Interviewer: The target is the coenzyme Q-binding protein COQ10 START domain-containing protein from Actinomycetota: MADISSHSTQIQAPIEQVREILFNLEGYPSWSSAIKTVEVLERDSSSRPTKLTLKVEAGVLKDRPTLVYDWSKAPNEISFSLEEADLMTQMDGKYEIKDNGDDSVTVTYSLTTALSMPVPDLMRRKVEKTTIEQSLSELKQKLEG

The starting binder is: SLLPFYVALFLEAYEILRELIRRLAESDDDDDDDDEEIRREIREVIRFLRRLARLIAEELRNQ

Predicted starting complex, target first:
């Protein structure tokens, strides 16, 4: 059973501002360095994107995943899974948002990835940890800075 | 071409191997369970480096 990499950050901002940035998937290239472009392929009846193709660059990994997004636990959680990609065979993730009640928000990002070739667990976990921490840091900077 | 990706991955795996060897050399002899985990990880990374070397060689033959 593969371990799930999960890390959190505390953001000093109202939860509605956090949701505004985090739920705007098409805007991710403006703040997330790993996501270069977003193309929406499908939307639900509320016009929320449910399938997207991204251009991602995370360290040495450059890929074009097609992700399926699940909004059923909004507004406290959004999650995604991989439909297809050039290199990856798994990309499952989720953002969870918790209002701390003191004008701050805890955001938890969880991520599991895989390539078509076996990769040592410690390399995979290091890439996942670095990706998660960078994304959370950039989100925090976008909201606080 | 996948060659630049494989080479970059090789270099990253090699740096991880160097760090694991350093950790093993600095490990307290009183904690044999931690040493065995580091050795297992070293074996995994060496196996991965060998696989990458084969992929790189194949890419060079196909140029």
């Amino acid at each position: 059973m593969a371990d799930i990499s999960s890390h959190s950050t505390q953001i000093q901002a109202p939860i509605e501002q956090v949701r505004e940035i985090l739920f705007n998937l098409e805007g991710y290239p403006s703040w997330s360095s790993a996501i270069k472009t977003v193309e929406v392929l499908e939307r639900d009846s509320s016009s929320r994107p449910t399938k997207l193709t991204l251009k991602v660059e995370a360290g040495v990994l450059k890929d074009r995943p097609t992700l399926v997004y699940d909004w059923s636990k909004a507004p406290n959680e959004i999650s995604f899974s991989l439909e297809e990609a050039d290199l990856m065979t798994q990309m499952d993730g989720k953002y969870e948002i918790k209002d701390n009640g003191d004008d701050s928000v805890t955001v938890t990002y969880s991520l599991t990835t895989a390539l078509s070739m076996p990769v040592p667990d410690l390399m995979r976990r290091k890439v996942e940890k670095t990706t998660i921490e960078q994304s959370l840091s950039e989100l925090k900077q976008k909201l606080e800075g | 071409s996948l060659l630049p990706f494989y080479v970059a991955l090789f270099l990253e795996a090699y740096e991880i191997l160097r760090e694991l060897i350093r950790r093993l050399a600095e490990s307290d002899d009183d904690d044999d369970d931690d040493d065995e985990e580091i050795r297992r990880e070293i074996r995994e990374v060496i196996r991965f480096l060998r696989r990458l070397a084969r992929l790189i060689a194949e890419e060079l033959r196909n140029q």

All structures and outcomes here are computed predictions, not assay results.

Are the binder substitutions Ala13Val and Phe48Glu harmful or helpful to the complex?

Designer: Very harmful, by prediction, so both are dropped. Binder Phe48 lies against target Met117, Val119, Pro120 and Met123, and Ala13 also meets Met123. The candidate has no reliable placement. A charge probably suits this nonpolar patch poorly, though valine could also crowd it.

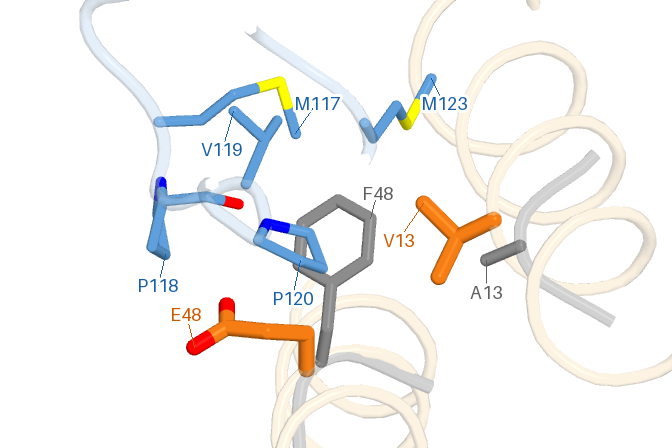
Phe48Glu and Ala13Val, old side chains gray and new ones orange, with target Met117 through Pro120 and Met123 in blue. These views use one predicted model apiece and draw its polar contacts as dashes; the text goes by what most predictions agree on, which may be fewer bonds.

Interviewer: Do Pro4Asn and Glu12Phe give the target a stronger partner than the parent sequence?

Designer: Yes, a stronger predicted partner, and both carry forward. Binder Glu12 touches only target Met123, whereas Phe12 also reaches Val60 and Val127. Position 4 makes no lasting contact either way. Wider nonpolar coverage is the likely benefit, but neither substitution is tested alone.

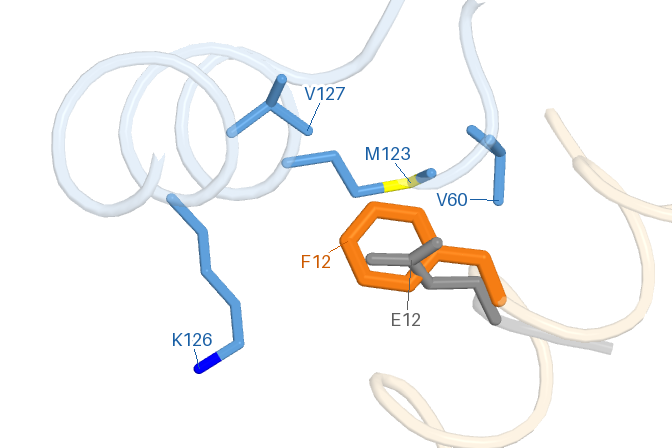
Glu12Phe with target Val60, Met123, Lys126 and Val127.

Interviewer: How would you describe the impact of Leu2Tyr and Phe5Leu on binding?

Designer: Negative, the prediction says, and the parent sequence stays. Binder Phe5, in the first helix, meets target Leu61, Leu87 and Leu115, while the smaller leucine keeps only Leu87. Position 2 stops grazing Leu87, and binder Phe48 loses target Pro118. Thinner packing may be the cost.

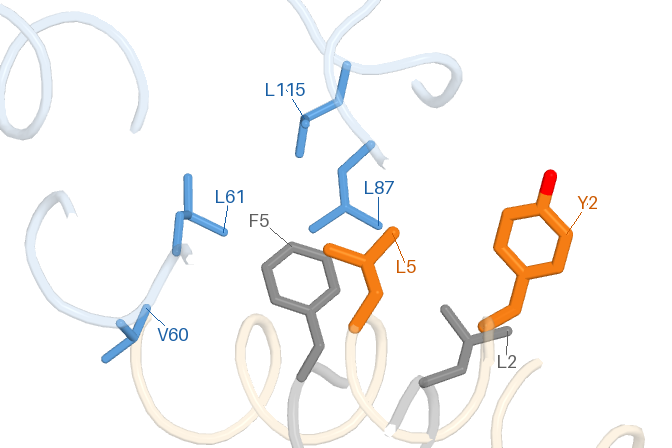
Phe5Leu and Leu2Tyr with target Val60, Leu61, Leu87 and Leu115.

Interviewer: Could Ala8Trp and Ala13Val give the binder a tighter hold?

Designer: No, a far looser modelled hold, so neither stays. The alanines rest against target Val60 and Met123 respectively, and with both enlarged, no convincing complex emerges. One or both sites may have room only for a small side chain.

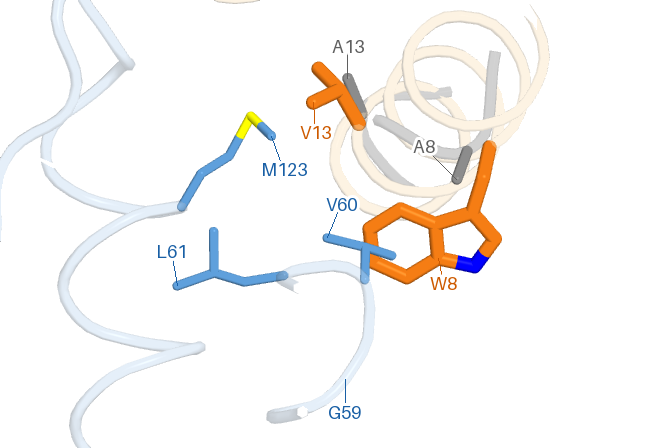
Ala8Trp and Ala13Val overlaid on the parent's pose, with target Gly59, Val60, Leu61 and Met123.

Interviewer: Are Leu9Ile and Glu41Arg enhancing, neutral or detrimental for affinity?

Designer: Strongly detrimental, as computed, and both are discarded. Binder Leu9 brushes target Val60, Met117 and Met123, while Glu41 meets target Leu122. The candidate's placement is uncertain. Isoleucine's branching near the backbone or the charge reversal could be responsible.

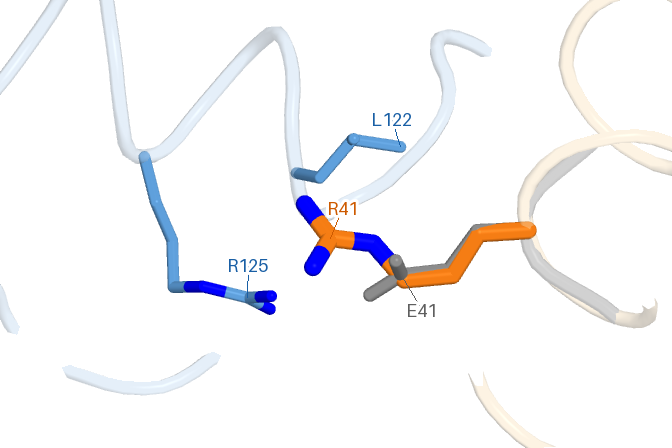
Glu41Arg overlaid on the parent's pose, with target Leu122 and Arg125.

Interviewer: Do Ala8Leu and Phe48Met help or harm the complex?

Designer: They harm the predicted complex greatly and are left behind. Binder Ala8 sits on target Val60, and Phe48 on target Pro118, Val119, Pro120 and Met123. No dependable arrangement remains. Both replacements are nonpolar, which suggests that shape matters as well as hydrophobicity.

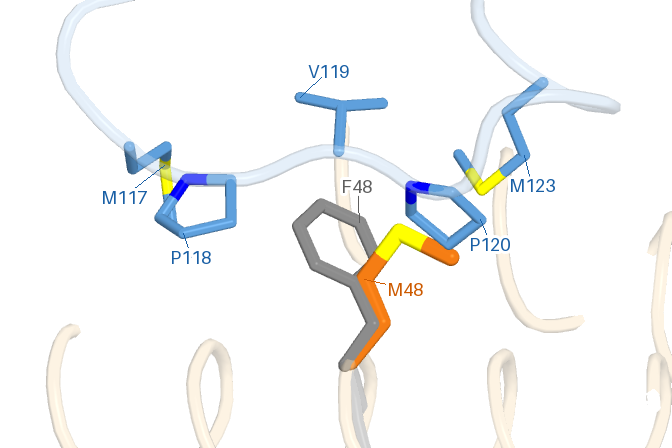
Phe48Met overlaid on the parent's pose, with target Met117 through Pro120 and Met123.

Interviewer: Would Ala13Leu with Phe48Ala make a stronger partner?

Designer: No, a much weaker one is expected, so the parent sequence stands. Both positions contact target Met123 in the parent, but this candidate cannot be placed with confidence. Added bulk on the first helix apparently cannot replace the second helix's ring, and may itself interfere.

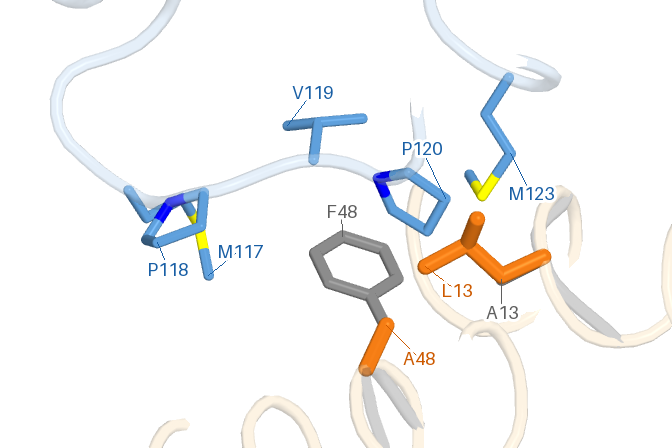
Phe48Ala and Ala13Leu overlaid on the parent's pose, with target Met117 through Pro120 and Met123.

Interviewer: What impact do Phe5Leu and Glu41Gln have on binding?

Designer: A negative one in the prediction, so neither is kept. Binder Gln41 retains target Leu122, but position 5 again gives up target Leu61 and Leu115, and binder Phe48 loses target Pro118. The repeated pattern points toward the missing ring, without isolating it.

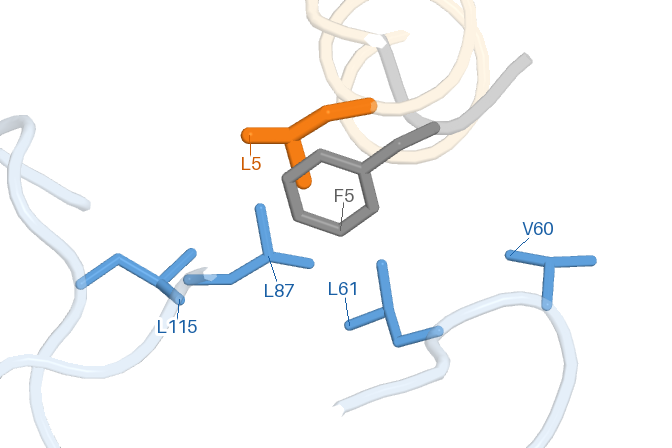
Phe5Leu with target Val60, Leu61, Leu87 and Leu115.

Interviewer: Could Ile16Thr tighten the hold?

Designer: Yes, the modelled hold is tighter, and Thr16 joins the parent sequence. Binder Ile16 touches Leu122, Met123 and Lys126 on a target helix. Threonine keeps the first two, while binder Phe48 loses target Pro118. A smaller, more polar residue may suit this spot, but the contacts don't explain the gain.

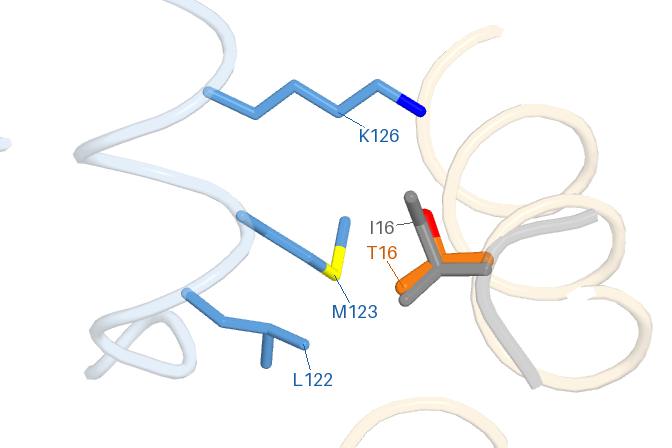
Ile16Thr with target Leu122, Met123 and Lys126.

Interviewer: How would you classify the effect of Phe5Leu and Val45Arg on affinity?

Designer: Severely detrimental, by prediction, and both are rejected. Binder Phe5 normally covers three target leucines, and Val45 rests on target Pro120. Here no trustworthy complex forms. The drop exceeds those of the earlier Phe5Leu candidates, so a long, charged residue beside Pro120 probably adds harm.

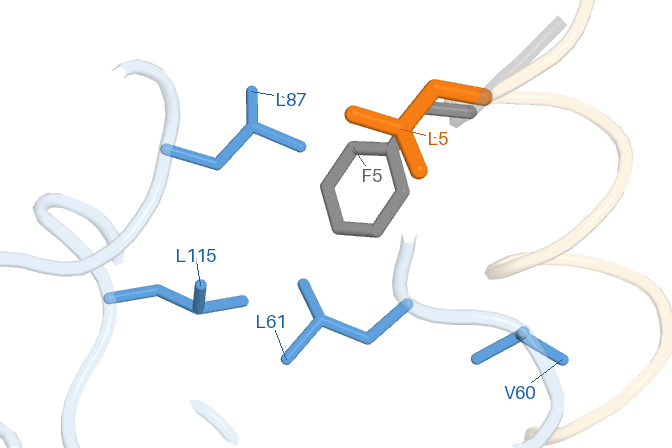
Phe5Leu overlaid on the parent's pose, with target Val60, Leu61, Leu87 and Leu115.

Interviewer: Are Leu2Ile and Phe48Arg helpful or harmful?

Designer: Very harmful, as modelled, so neither carries forward. Binder Leu2 only skims target Leu87, whereas Phe48 spreads across target Met117, Val119, Pro120 and Met123. The candidate finds no clear orientation. Trading that ring for a charge seems the likelier cause.

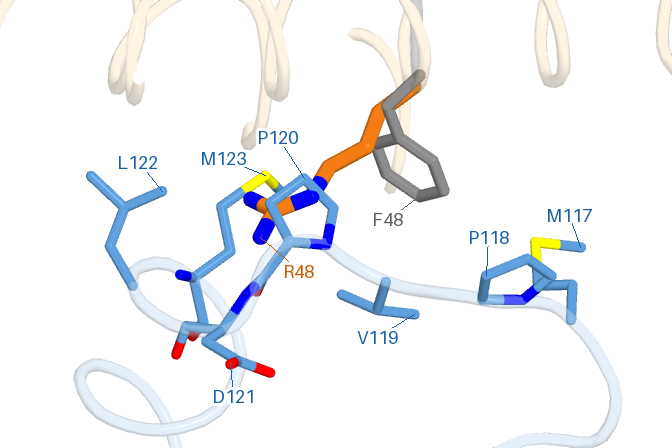
Phe48Arg overlaid on the parent's pose, with target Met117 through Met123.

Interviewer: Does the target get a stronger partner with Tyr6Gln and Arg51Leu?

Designer: Yes, a stronger one is predicted, and both enter the parent sequence. Binder position 6 lets go of target Met117, Leu51 keeps arginine's contact with target Pro118, and binder Phe48 regains that proline. Leucine may better match this nonpolar loop, or removing tyrosine may let the loop settle.

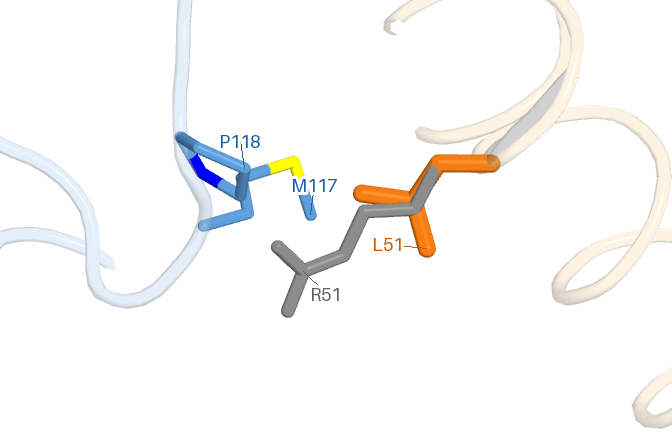
Arg51Leu with target Met117 and Pro118.

Interviewer: How do Leu52Asn and Ala53Glu affect binding?

Designer: Negatively, in the computed result, so they are dropped. Binder position 52 grazes target Met117 before and after, and position 53 makes no stable contact, so the contacts offer no explanation. Asparagine is a poor helix former and might unsettle the second helix.

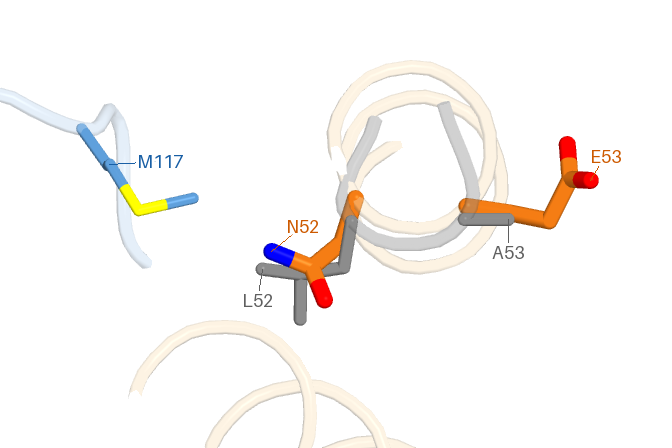
Leu52Asn and Ala53Glu with target Met117.

Interviewer: Might Leu20Met and Val45Tyr give a tighter hold?

Designer: No, the predicted hold is far looser, and the parent sequence remains. Binder Tyr45 keeps target Pro120 and adds Met123, but position 20 loses target Leu122. Binder Leu9 and Leu52 gain target Met123 and Met117, respectively, while binder Phe12, Ala13 and Thr16 lose target Lys126, Met123 and Leu122. The bulky tyrosine may push the target helix out of register.

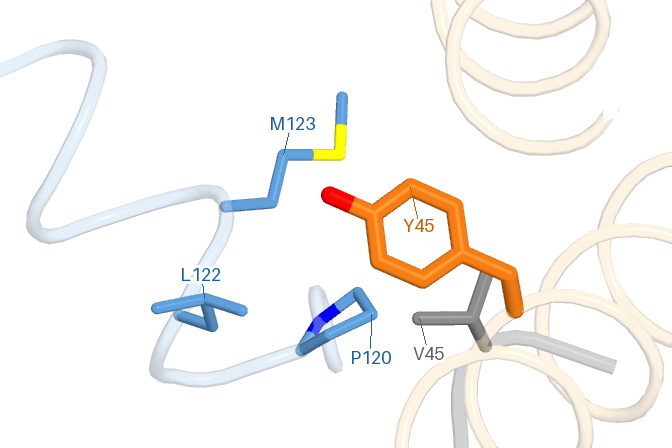
Val45Tyr with target Pro120, Leu122 and Met123.

Interviewer: Are Arg18Gln and Glu41Leu enhancing, neutral or detrimental?

Designer: Neutral for predicted affinity, so neither is adopted. Binder position 18 has no lasting contact either way. Leu41 meets target Leu122 as glutamate does, while binder Val45 loses target Pro120. The negative charge at 41 appears dispensable.

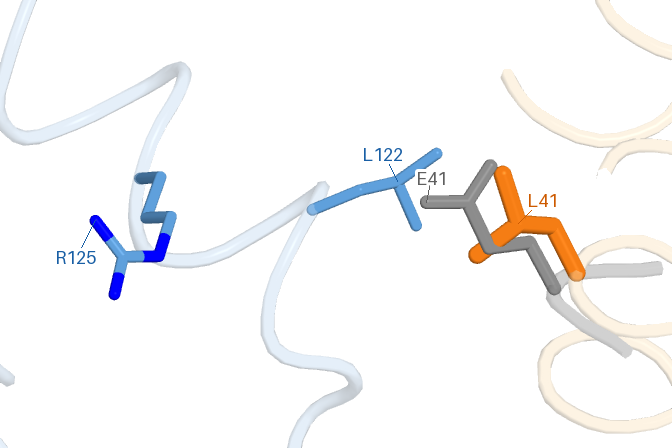
Glu41Leu with target Leu122 and Arg125.

Interviewer: Do Val7Ile and Leu49Met harm or help the complex?

Designer: Neither; the prediction is roughly neutral, and the parent sequence stays. These are conservative exchanges, and neither binder position engages the target steadily before or after, which probably explains it.

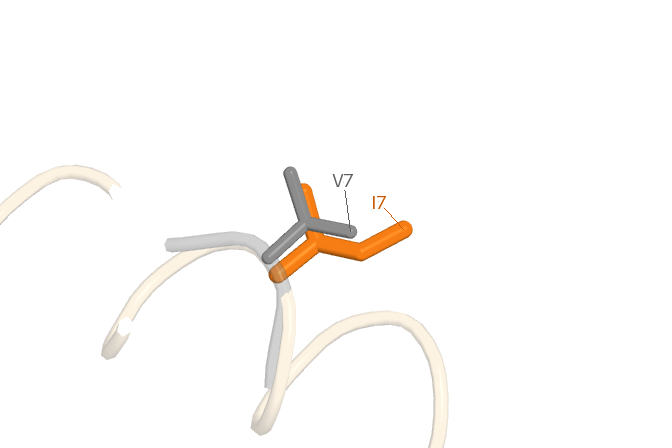
Val7Ile, with no target residue near enough to draw.

Interviewer: Do Phe10Tyr and Glu41Leu make a stronger partner?

Designer: No, an equivalent one is expected, so neither is retained. Binder position 10 has no persistent target contact, with or without the hydroxyl. Leu41 again keeps target Leu122 while binder Val45 loses target Pro120, apparently with little net effect.

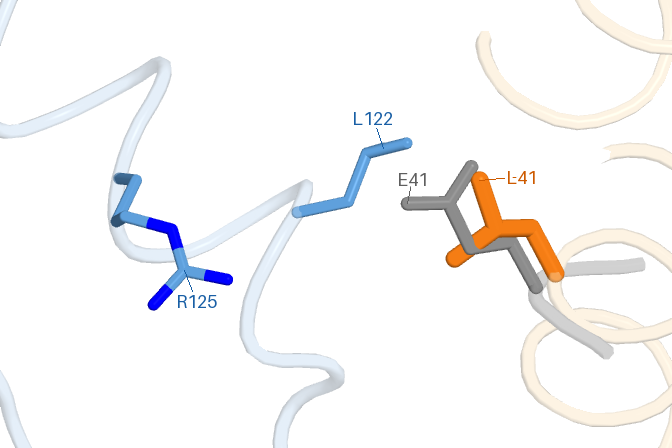
Glu41Leu with target Leu122 and Arg125.

Interviewer: Which design is best overall?

Designer: The one carrying Pro4Asn, Tyr6Gln, Glu12Phe, Ile16Thr and Arg51Leu. It is predicted to be far better than the start, with a confidently modelled interface: SLLNFQVALFLFAYETLRELIRRLAESDDDDDDDDEEIRREIREVIRFLRLLARLIAEELRNQ

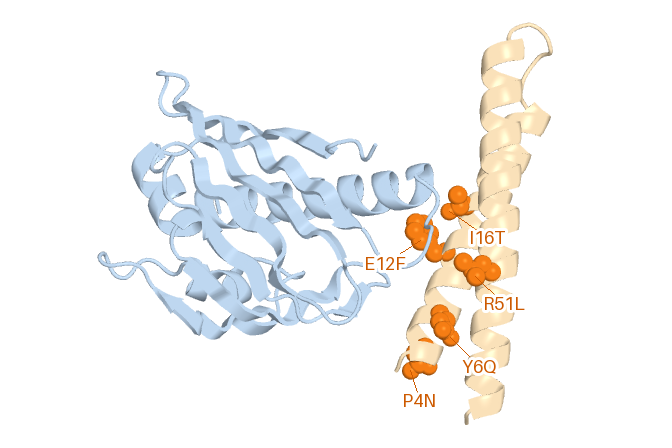
The final complex, target pale blue and binder pale orange, with side chains that differ from the start as orange spheres.

Interviewer: What does this target want from a binder?

Designer: The predictions favor a mostly nonpolar face across two helices, built around three rings. Binder Phe5 covers target Val60, Leu61, Leu87 and Leu115. Binder Phe12 meets target Met123, Lys126 and Val127. Binder Phe48 covers the target loop from Met117 to Pro120, plus Met123.

Around them, the predictions favor compact binder residues: alanine at 8 and 13, threonine at 16 and valine at 45. Leucines at 20 and 51 meet target Leu122 and Pro118, and position 41 accepts glutamate or leucine. They disfavor replacing the rings at 5 or 48, enlarging 8, 13 or 45, putting a charge at 45 or 48, and pairing Asn52 with Glu53. Only Ile16Thr is tested alone, so the other preferences are inferred from paired substitutions.